# A nanobody at the aromatic and acidic face of a DUF3892 protein

How does a binder cover a surface that mixes aromatic rings with charged groups? Rings offer nonpolar area to bury, while charges and hydroxyls give up their water reluctantly unless they find a new partner. The DUF3892 domain-containing protein from Oenococcus poses this problem, with tyrosine, tryptophan and histidines on its strands and several acidic residues in the adjoining loops. All structures and outcomes here are computed by a structural model, so they are plausible but untested.

Target sequence: MSKWADYLIYAVHYADEPYRKHIAEVHAHKDSGEKVDAEVYSFSKDKVVHDIENANPKITFCTIYHRDGKWYQGEQVIVEMINWEQFIKTERDGTKTDNLGNLPTY

Starting nanobody: QVQLQESGGGLVQPGGSLRLSCAASGFTISTYIMSWVRQAPGEGREWVSSIIPVGTVRYYADSVKGRFTIARDNVKNTLYLLMDSLKSDDTAVYYCARLTIYDEYTSWGQGTQVTVSS

Modelled complex:
């Protein structure tokens, strides 16, 4: 299988529990080609936005889901700008909300 | 060198309890997704439980929910599986592993035999 993305987001930390409209931080796995020793990374929302929008070379993020002992590829993470604010999402929906789907929270 | 050593298995009666241990060396378990996987005779490997490296997020197979508990002790660098209300269907060799992203499990030890029999 080809590489899904540079970073694979598996969990989110919301800044605004219980509303869950704004993500503070995510945990991701880096796809380095090393299956055994792959590390877990913590990214602020701002770092994710910066890496998607400004990195050279391009940095990609996708979600991944754990079910029944396996990881499944989710969706590409994009940045949507609404009224001078940037939001991370798996689908453009015009809302002022971060939304990476139904990932586990920490 | 990365090593995982399981222990604590044995023969128990149905309804009994066991605590499995997995001692890790060569890496720090708190920074990895860690799993228990079991294999019954003549069967493929079956995922049992996983623990995420940060926070308290834990996953369980439906067949063990409410009966098994995964835990870790970061000071001892050791992963645990606390098994209660054991059934004959739980009979298997139990392995601990680091979970890989692309649907692969890695076993680093010999496993520990759990036998549930009257």
């Amino acid at each position: 299988m080809s590489k899904w993305a540079d970073y694979l987001i598996y969990a989110v930390h919301y800044a605004d529990e219980p509303y869950r409209k704004h993500i503070a931080e995510v945990h991701a796995h880096k796809d380095s080609g090393e299956k055994v020793d792959a590390e877990v990374y913590s990214f602020s929302k701002d770092k994710v936005v910066h890496d998607i929008e400004n990195a050279n070379p391009k940095i990609t993020f996708c979600t991944i889901y754990h079910r029944d002992g396996k990881w499944y590829q989710g969706e590409q993470v994009i940045v949507e700008m609404i009224n001078w604010e940037q939001f991370i999402k798996t689908e453009r929906d015009g809302t002022k909300t971060d939304n990476l789907g139904n990932l586990p929270t920490y | 060198q990365v090593q995982l050593q399981e222990s604590g298995g044995g023969l128990v009666q149905p309804g009994g309890s066991l605590r499995l241990s997995c001692a890790a060396s060569g890496f720090t378990i708190s920074t990895y997704i860690m799993s228990w996987v079991r294999q019954a005779p003549g069967e493929g490997r079956e995922w049992v439980s996983s623990i995420i490296p940060v926070g308290t997020v834990r996953y369980y197979a439906d067949s063990v929910k409410g009966r098994f508990t995964i835990a870790r002790d970061n000071v001892k660098n050791t992963l645990y599986l606390l098994m209660d209300s054991l059934k004959s269907d739980d009979t298997a060799v139990y392995y601990c592993a680091r979970l890989t992203i692309y649907d692969e499990y890695t076993s680093w030890g010999q496993g520990t035999q759990v036998t549930v029999s009257s």

Numbering is sequential along each chain and follows no antibody scheme. Of the binder's three variable loops, CDR1 places Tyr32 on target Ala38 and Ile33 on target Trp71. CDR2 meets target Tyr10, His27, Val40, His66 and Trp71, while CDR3 engages through Ile101 and Tyr102. Framework Trp47 lies against target His66, Asp68 and Gly69. Each round is compared with the working design, the best so far, and its swaps carry forward only if predicted binding improves.

## CDR2 and the target's strands

Round 1 swaps binder tyrosine 59 to leucine and tyrosine 105 to asparagine, and computed binding goes down. Tyr59 rests on target His66, whereas Tyr105 has no lasting partner. The variant cannot be placed reliably on the target. Losing a ring against histidine may matter, but either swap could be responsible.

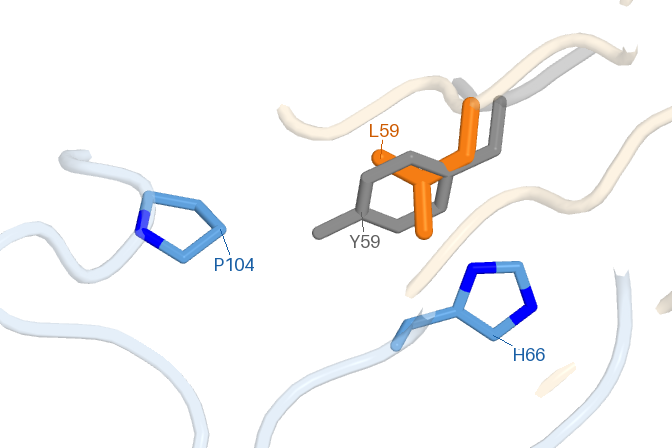
Tyrosine 59 to leucine near target His66 and Pro104, with the old side chain gray, the new one orange and target residues blue. Here and below, any dashes link polar atoms that lie close in one sampled model; the text goes by what most predictions agree on, which may be fewer bonds.

Round 2 changes valine 57 to tyrosine and leucine 99 to valine, and predicted affinity holds about level. Binder Val57 only grazes target Pro104 and Thr105, while the tyrosine lies against target Tyr10 and Ala11. Shortening Leu99 removes its faint contact with target His66, Gly69 and Trp71, and the binder shifts. The added ring contact brings no net benefit in this pairing.

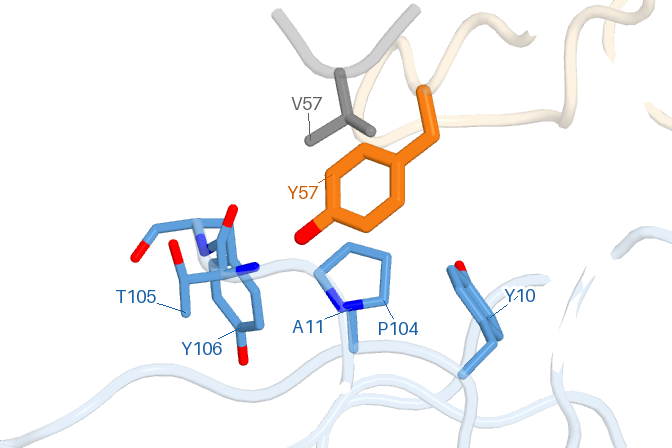
Valine 57 to tyrosine among target Tyr10, Ala11, Pro104, Thr105 and Tyr106.

## The patch around target Leu8, His29 and Val40

In round 3, isoleucine 101 to valine comes with aspartate 103 to phenylalanine, and the predicted effect is negative. Binder Ile101 sits in a largely nonpolar cluster of target Trp4, Leu8, His29, Ile64 and Trp71, while Asp103 just reaches target Lys70. The variant has no dependable placement. Valine may fill the cluster less well, though the bulky phenylalanine could also contribute.

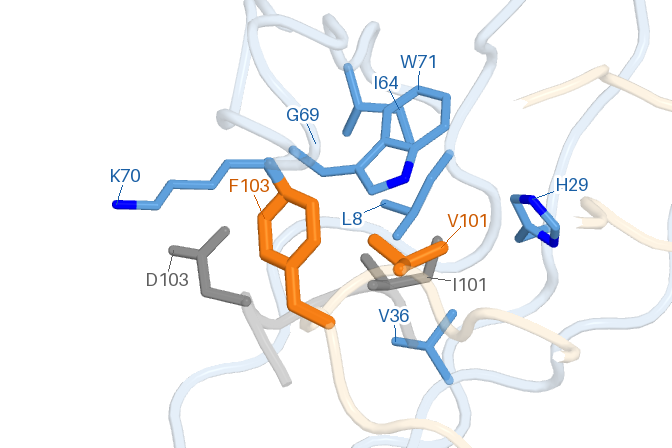
Isoleucine 101 to valine and aspartate 103 to phenylalanine, with target Leu8, His29, Ile64, Lys70 and Trp71.

Round 4 swaps isoleucine 101 to tyrosine, leaving computed binding essentially unchanged. The binder shifts, and the new ring leaves the cluster to lie on target Asp31, Lys35 and Val36, with hydrogen bonds to Asp31 and the Gly33 backbone. These polar contacts may compensate for the lost nonpolar ones.

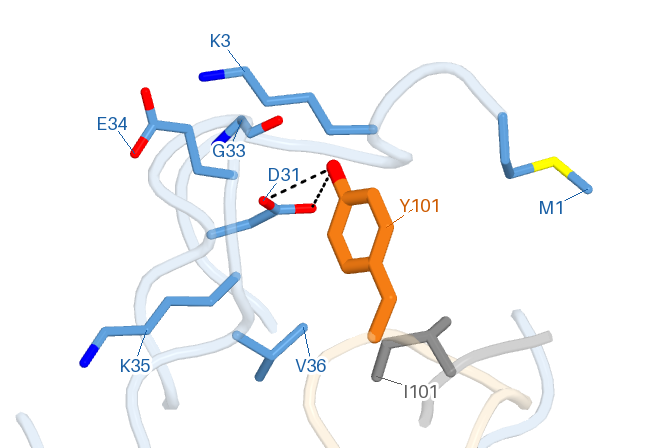
Isoleucine 101 to tyrosine near target Asp31, Gly33, Lys35 and Val36, with the old binder laid onto the new pose.

Proline 53 to asparagine, in round 5, has a neutral predicted effect. Both CDR2 residues touch target Val40, and the amide adds a hydrogen bond to target Tyr10. Meanwhile, binder Ile101 loses target Ile64. A new hydrogen bond need not be a net gain, since both partners must first give up bonds to water.

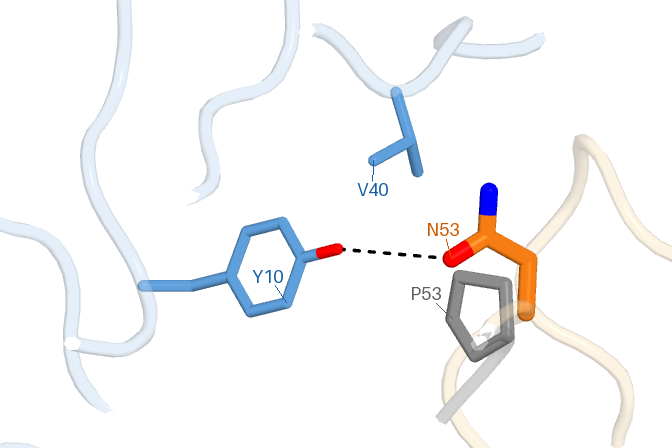
Proline 53 to asparagine beside target Tyr10 and Val40.

## CDR3 beside the target's lysines

Round 6 changes aspartate 103 to glutamate, and predicted affinity stays about the same. Binder Asp103 only brushes target Lys70. A longer acid might in principle reach that charge more easily, but the variant's placement is too uncertain to show whether it does.

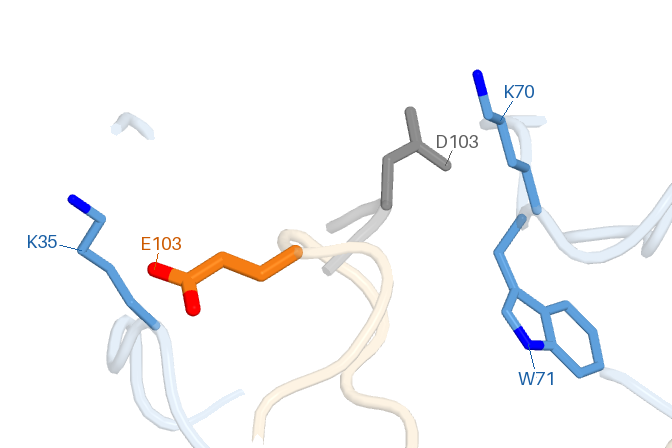
Aspartate 103 to glutamate near target Lys35, Lys70 and Trp71.

With glutamate 104 to aspartate in round 7, computed binding is steady. The shorter acid gives up a marginal contact with target Lys35, and binder Tyr59 picks up target Pro104. The opposite charges at this edge seem to contribute little, as is common when they remain surrounded by water.

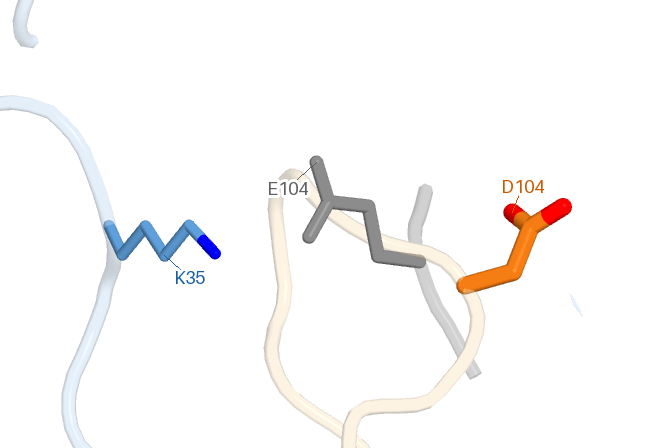
Glutamate 104 to aspartate beside target Lys35.

Round 8 combines aspartate 103 to methionine with tyrosine 105 to asparagine, a pair predicted to diminish binding. Neither original binder residue has a firm target contact, and the variant finds no trustworthy position, so contacts do not explain the loss. Asn105 also appears in round 1, which raises a suspicion without isolating its effect.

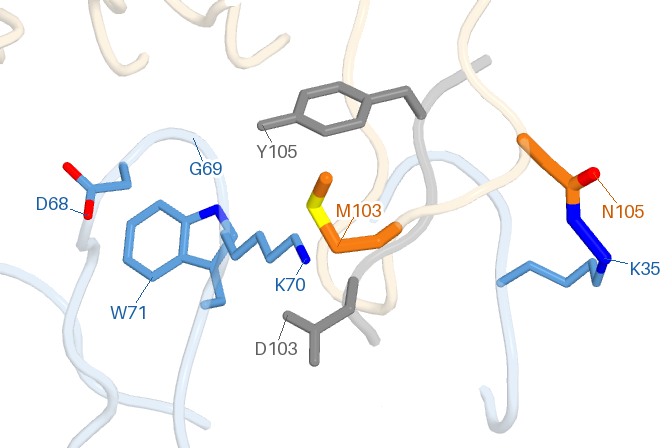
Aspartate 103 to methionine and tyrosine 105 to asparagine, with target Lys35, Asp68, Gly69, Lys70 and Trp71.

## Around the target loop from Asp31 to Val40

Round 9 swaps tyrosine 32 to tryptophan and valine 54 to histidine, with no clear change in predicted affinity. Binder Trp32 rests on target Ala38 just as the tyrosine does, while position 54 moves from target His27 to Val40. The binder shifts, bringing its Pro53 onto target His29 and its Tyr59 onto target Trp71. Together, the larger rings appear merely to redistribute contact.

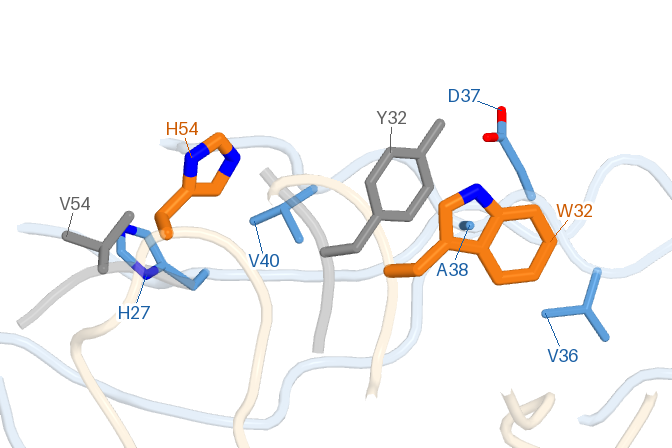
Tyrosine 32 to tryptophan and valine 54 to histidine, with target His27, Ala38 and Val40.

In round 10, arginine 98 to asparagine accompanies tyrosine 102 to threonine, and predicted affinity falls. Binder Tyr102 lies against target Trp4 and Asp31 and hydrogen-bonds to the latter, while Arg98 has no stable target partner. Threonine is probably too short to do the tyrosine's job. However, the variant's placement is unresolved, and an effect of Arg98 on loop shape remains possible.

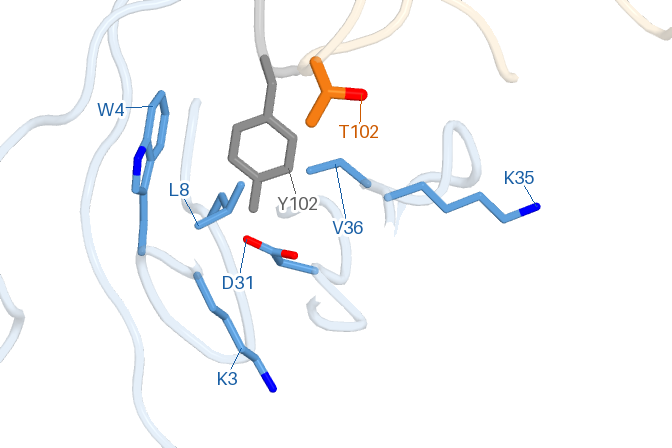
Tyrosine 102 to threonine near target Trp4, Asp31, Lys35 and Val36.

Round 11 changes isoleucine 101 to alanine alone, and computed binding goes down. The model cannot settle the variant on the target. A lone methyl group presumably cannot span the cluster from target Trp4 to Trp71 as isoleucine does. Since tyrosine is tolerated, the position seems to need bulk, though not one particular shape.

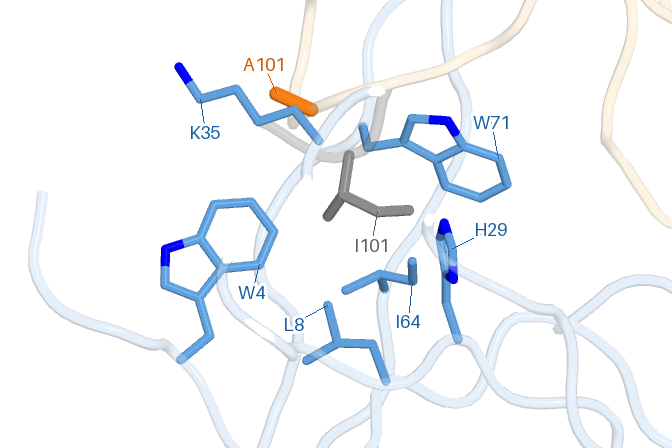
Isoleucine 101 to alanine among target Trp4, Leu8, His29, Ile64 and Trp71, with the variant laid onto the earlier pose.

For tyrosine 102 to arginine, in round 12, the predicted effect is neutral. Arginine keeps contact with target Trp4 and replaces the hydrogen bond to Asp31 with a salt bridge. It also touches target Met1 and Val36 and hydrogen-bonds to the Gly33 backbone, while binder Ile101 loses target Leu8. Tyrosine and arginine both carry a donor on a long side chain, which may be why either serves.

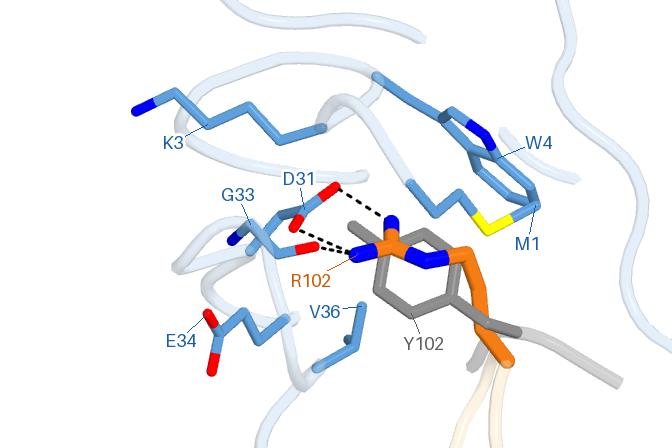
Tyrosine 102 to arginine with target Met1, Trp4, Asp31, Gly33 and Val36.

Round 13 pairs tyrosine 32 to alanine with glutamate 104 to aspartate, and computed binding hardly moves. Binder position 32 loses its contact with target Ala38, and position 104 its light touch on target Lys35. Taken with round 9, this suggests that side-chain size matters little at position 32.

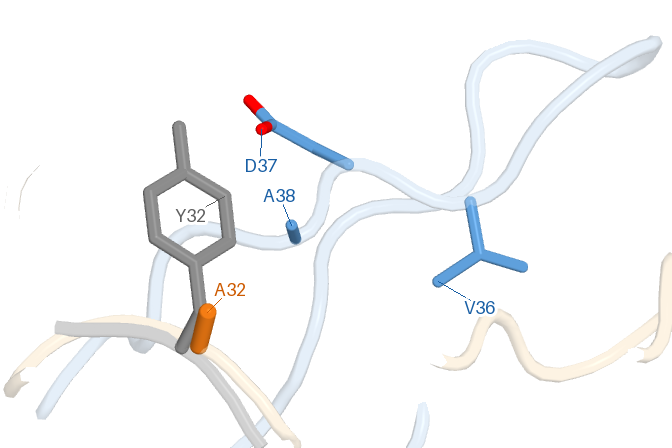
Tyrosine 32 to alanine beside target Val36, Asp37 and Ala38.

## Around target Trp71 and Tyr10

Round 14 swaps tyrosine 59 to phenylalanine and isoleucine 101 to valine, and predicted affinity falls. The binder loses a hydroxyl from the ring on target His66 and a methyl group from the residue in the nonpolar cluster. No reliable complex emerges. Val101 is shared with round 3, which fits a need for bulk, although valine is never tested alone.

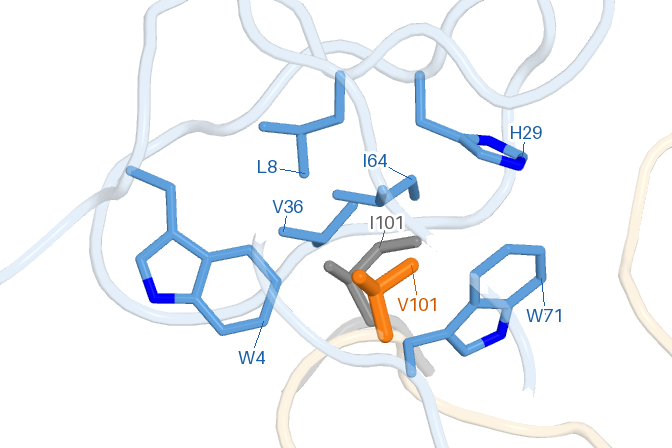
Isoleucine 101 to valine among target Trp4, Leu8, His29, Val36, Ile64 and Trp71.

Round 15 changes leucine 99 to glutamate and aspartate 103 to asparagine, and computed binding goes up. Binder position 99 remains at the fringe of target Gly69 and Trp71. Where Asp103 only skims target Lys70, Asn103 settles against Lys70 and Trp71 and hydrogen-bonds to the Trp71 backbone. Binder Val54 also gains target Val40, and Tyr59 gains target Trp71. A neutral amide may approach this surface more easily than a strongly hydrated carboxylate, but the round does not separate the swaps. Both enter the working design.

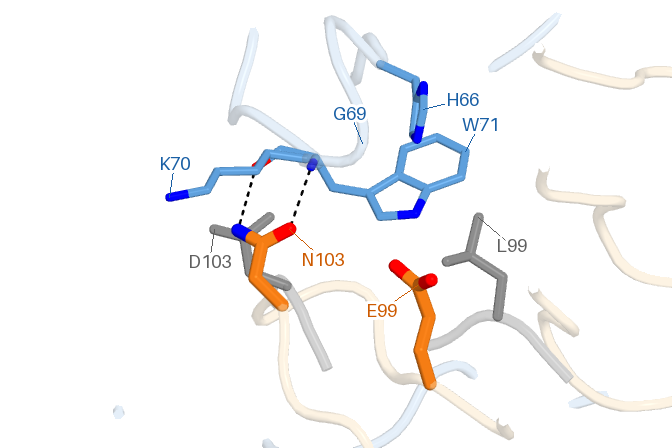
Aspartate 103 to asparagine and leucine 99 to glutamate, with target His66, Gly69, Lys70 and Trp71.

In round 16, isoleucine 52 to aspartate together with glutamate 99 to leucine is predicted to boost binding. Binder Ile52 touches target Tyr10 and Trp71, whereas aspartate keeps only Tyr10 and hydrogen-bonds to it. A carboxylate is a good acceptor for a tyrosine hydroxyl, so this may be the useful change, though it is not isolated. Leu99, like Glu99, only grazes target Gly69 and Trp71.

Elsewhere, binder Thr56 gains a hydrogen bond to target His27, and Tyr102 trades target Trp4 for Lys35. Binder Val54 and Ile101 lose target Val40 and Leu8, respectively. The working design now carries Asp52 and Asn103, with leucine back at 99.

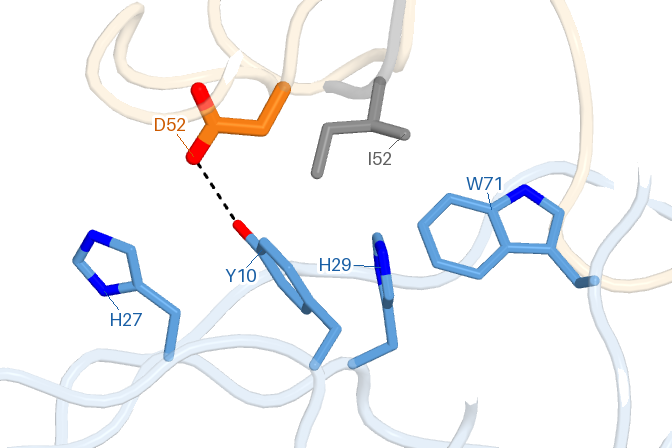
Isoleucine 52 to aspartate with target Tyr10, His27, His29 and Trp71.

## The flanks at target Val40, His27 and Lys70

Round 17 swaps proline 53 to methionine, and the predicted effect is negative. Both binder residues rest on target Val40, so the contacts offer no explanation. Proline's rigidity is unlikely to be the whole answer, because asparagine is tolerated in round 5, albeit beside Ile52. A compact residue may simply fit better.

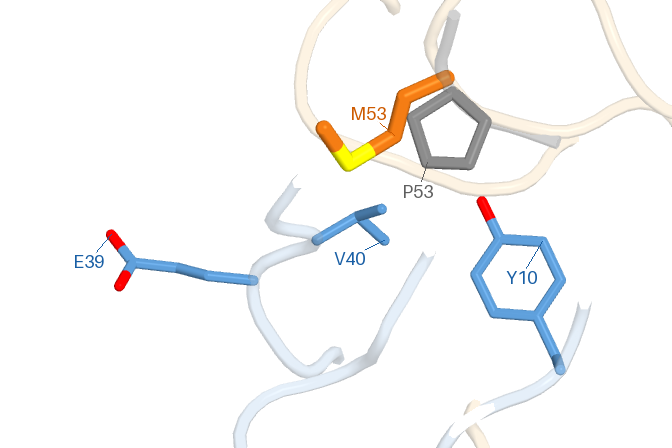
Proline 53 to methionine near target Tyr10, Glu39 and Val40.

With threonine 56 to tyrosine in round 18, computed binding goes down. Binder Thr56 hydrogen-bonds to target His27 and leans on target Tyr106. The tyrosine touches both but lacks the bond, and binder Val54 loses His27 as well. The ring probably carries its hydroxyl too far out to stand in for threonine's.

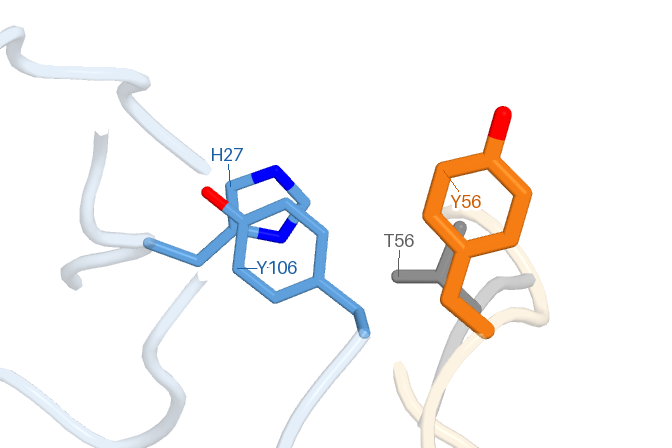
Threonine 56 to tyrosine beside target His27 and Tyr106.

Round 19 changes asparagine 103 to glycine, and predicted affinity rises. The binder gives up its contact with target Lys70 and its hydrogen bond to the Trp71 backbone, as glycine only brushes target Gly69 and Trp71. The gains appear elsewhere. Binder Thr31 forms a backbone-to-backbone hydrogen bond with target Ala38 and meets Glu39, while binder Val54 regains target Val40. Glycine's small size or flexibility may let the other loops seat more closely. The swap is kept.

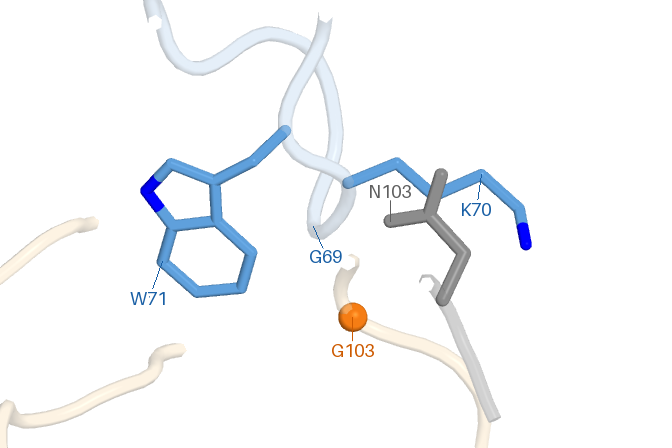
Asparagine 103 to glycine near target Gly69, Lys70 and Trp71.

## The interface as a whole

The round 19 design is the best of the series, with predicted binding far above that of the start. It differs by just two swaps, isoleucine 52 to aspartate and aspartate 103 to glycine.

Final nanobody: QVQLQESGGGLVQPGGSLRLSCAASGFTISTYIMSWVRQAPGEGREWVSSIDPVGTVRYYADSVKGRFTIARDNVKNTLYLLMDSLKSDDTAVYYCARLTIYGEYTSWGQGTQVTVSS

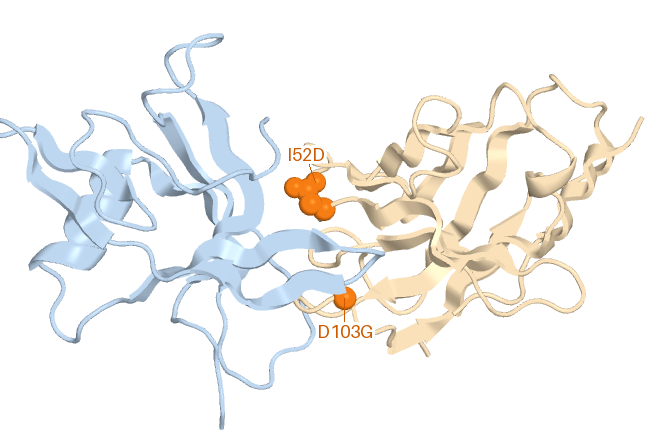
The whole final complex, with the target pale blue, the binder pale orange and side chains that differ from the start as orange spheres.

In CDR2, the predictions favor short polar side chains facing the target's polar rings: Asp52 for target Tyr10 and Thr56 for target His27. They also favor a compact residue at 53 beside target Val40. Binder Ile33, Trp47 and Tyr59 cover the region of target His66 and Trp71, although their individual contributions are untested.

In CDR3, the predictions favor a substantial side chain at 101, where isoleucine ends up against target His29, Asp31 and Ala38. Position 102 suits a long donor, tyrosine or arginine, that reaches target Trp4 and Asp31. Position 103 does best as glycine, which accompanies backbone pairing between CDR1 and target Ala38. Binder positions 32 and 104 appear permissive. The changes to avoid are trimming 101, placing methionine at 53 or tyrosine at 56 and, less certainly, shortening 102 or putting asparagine at 105.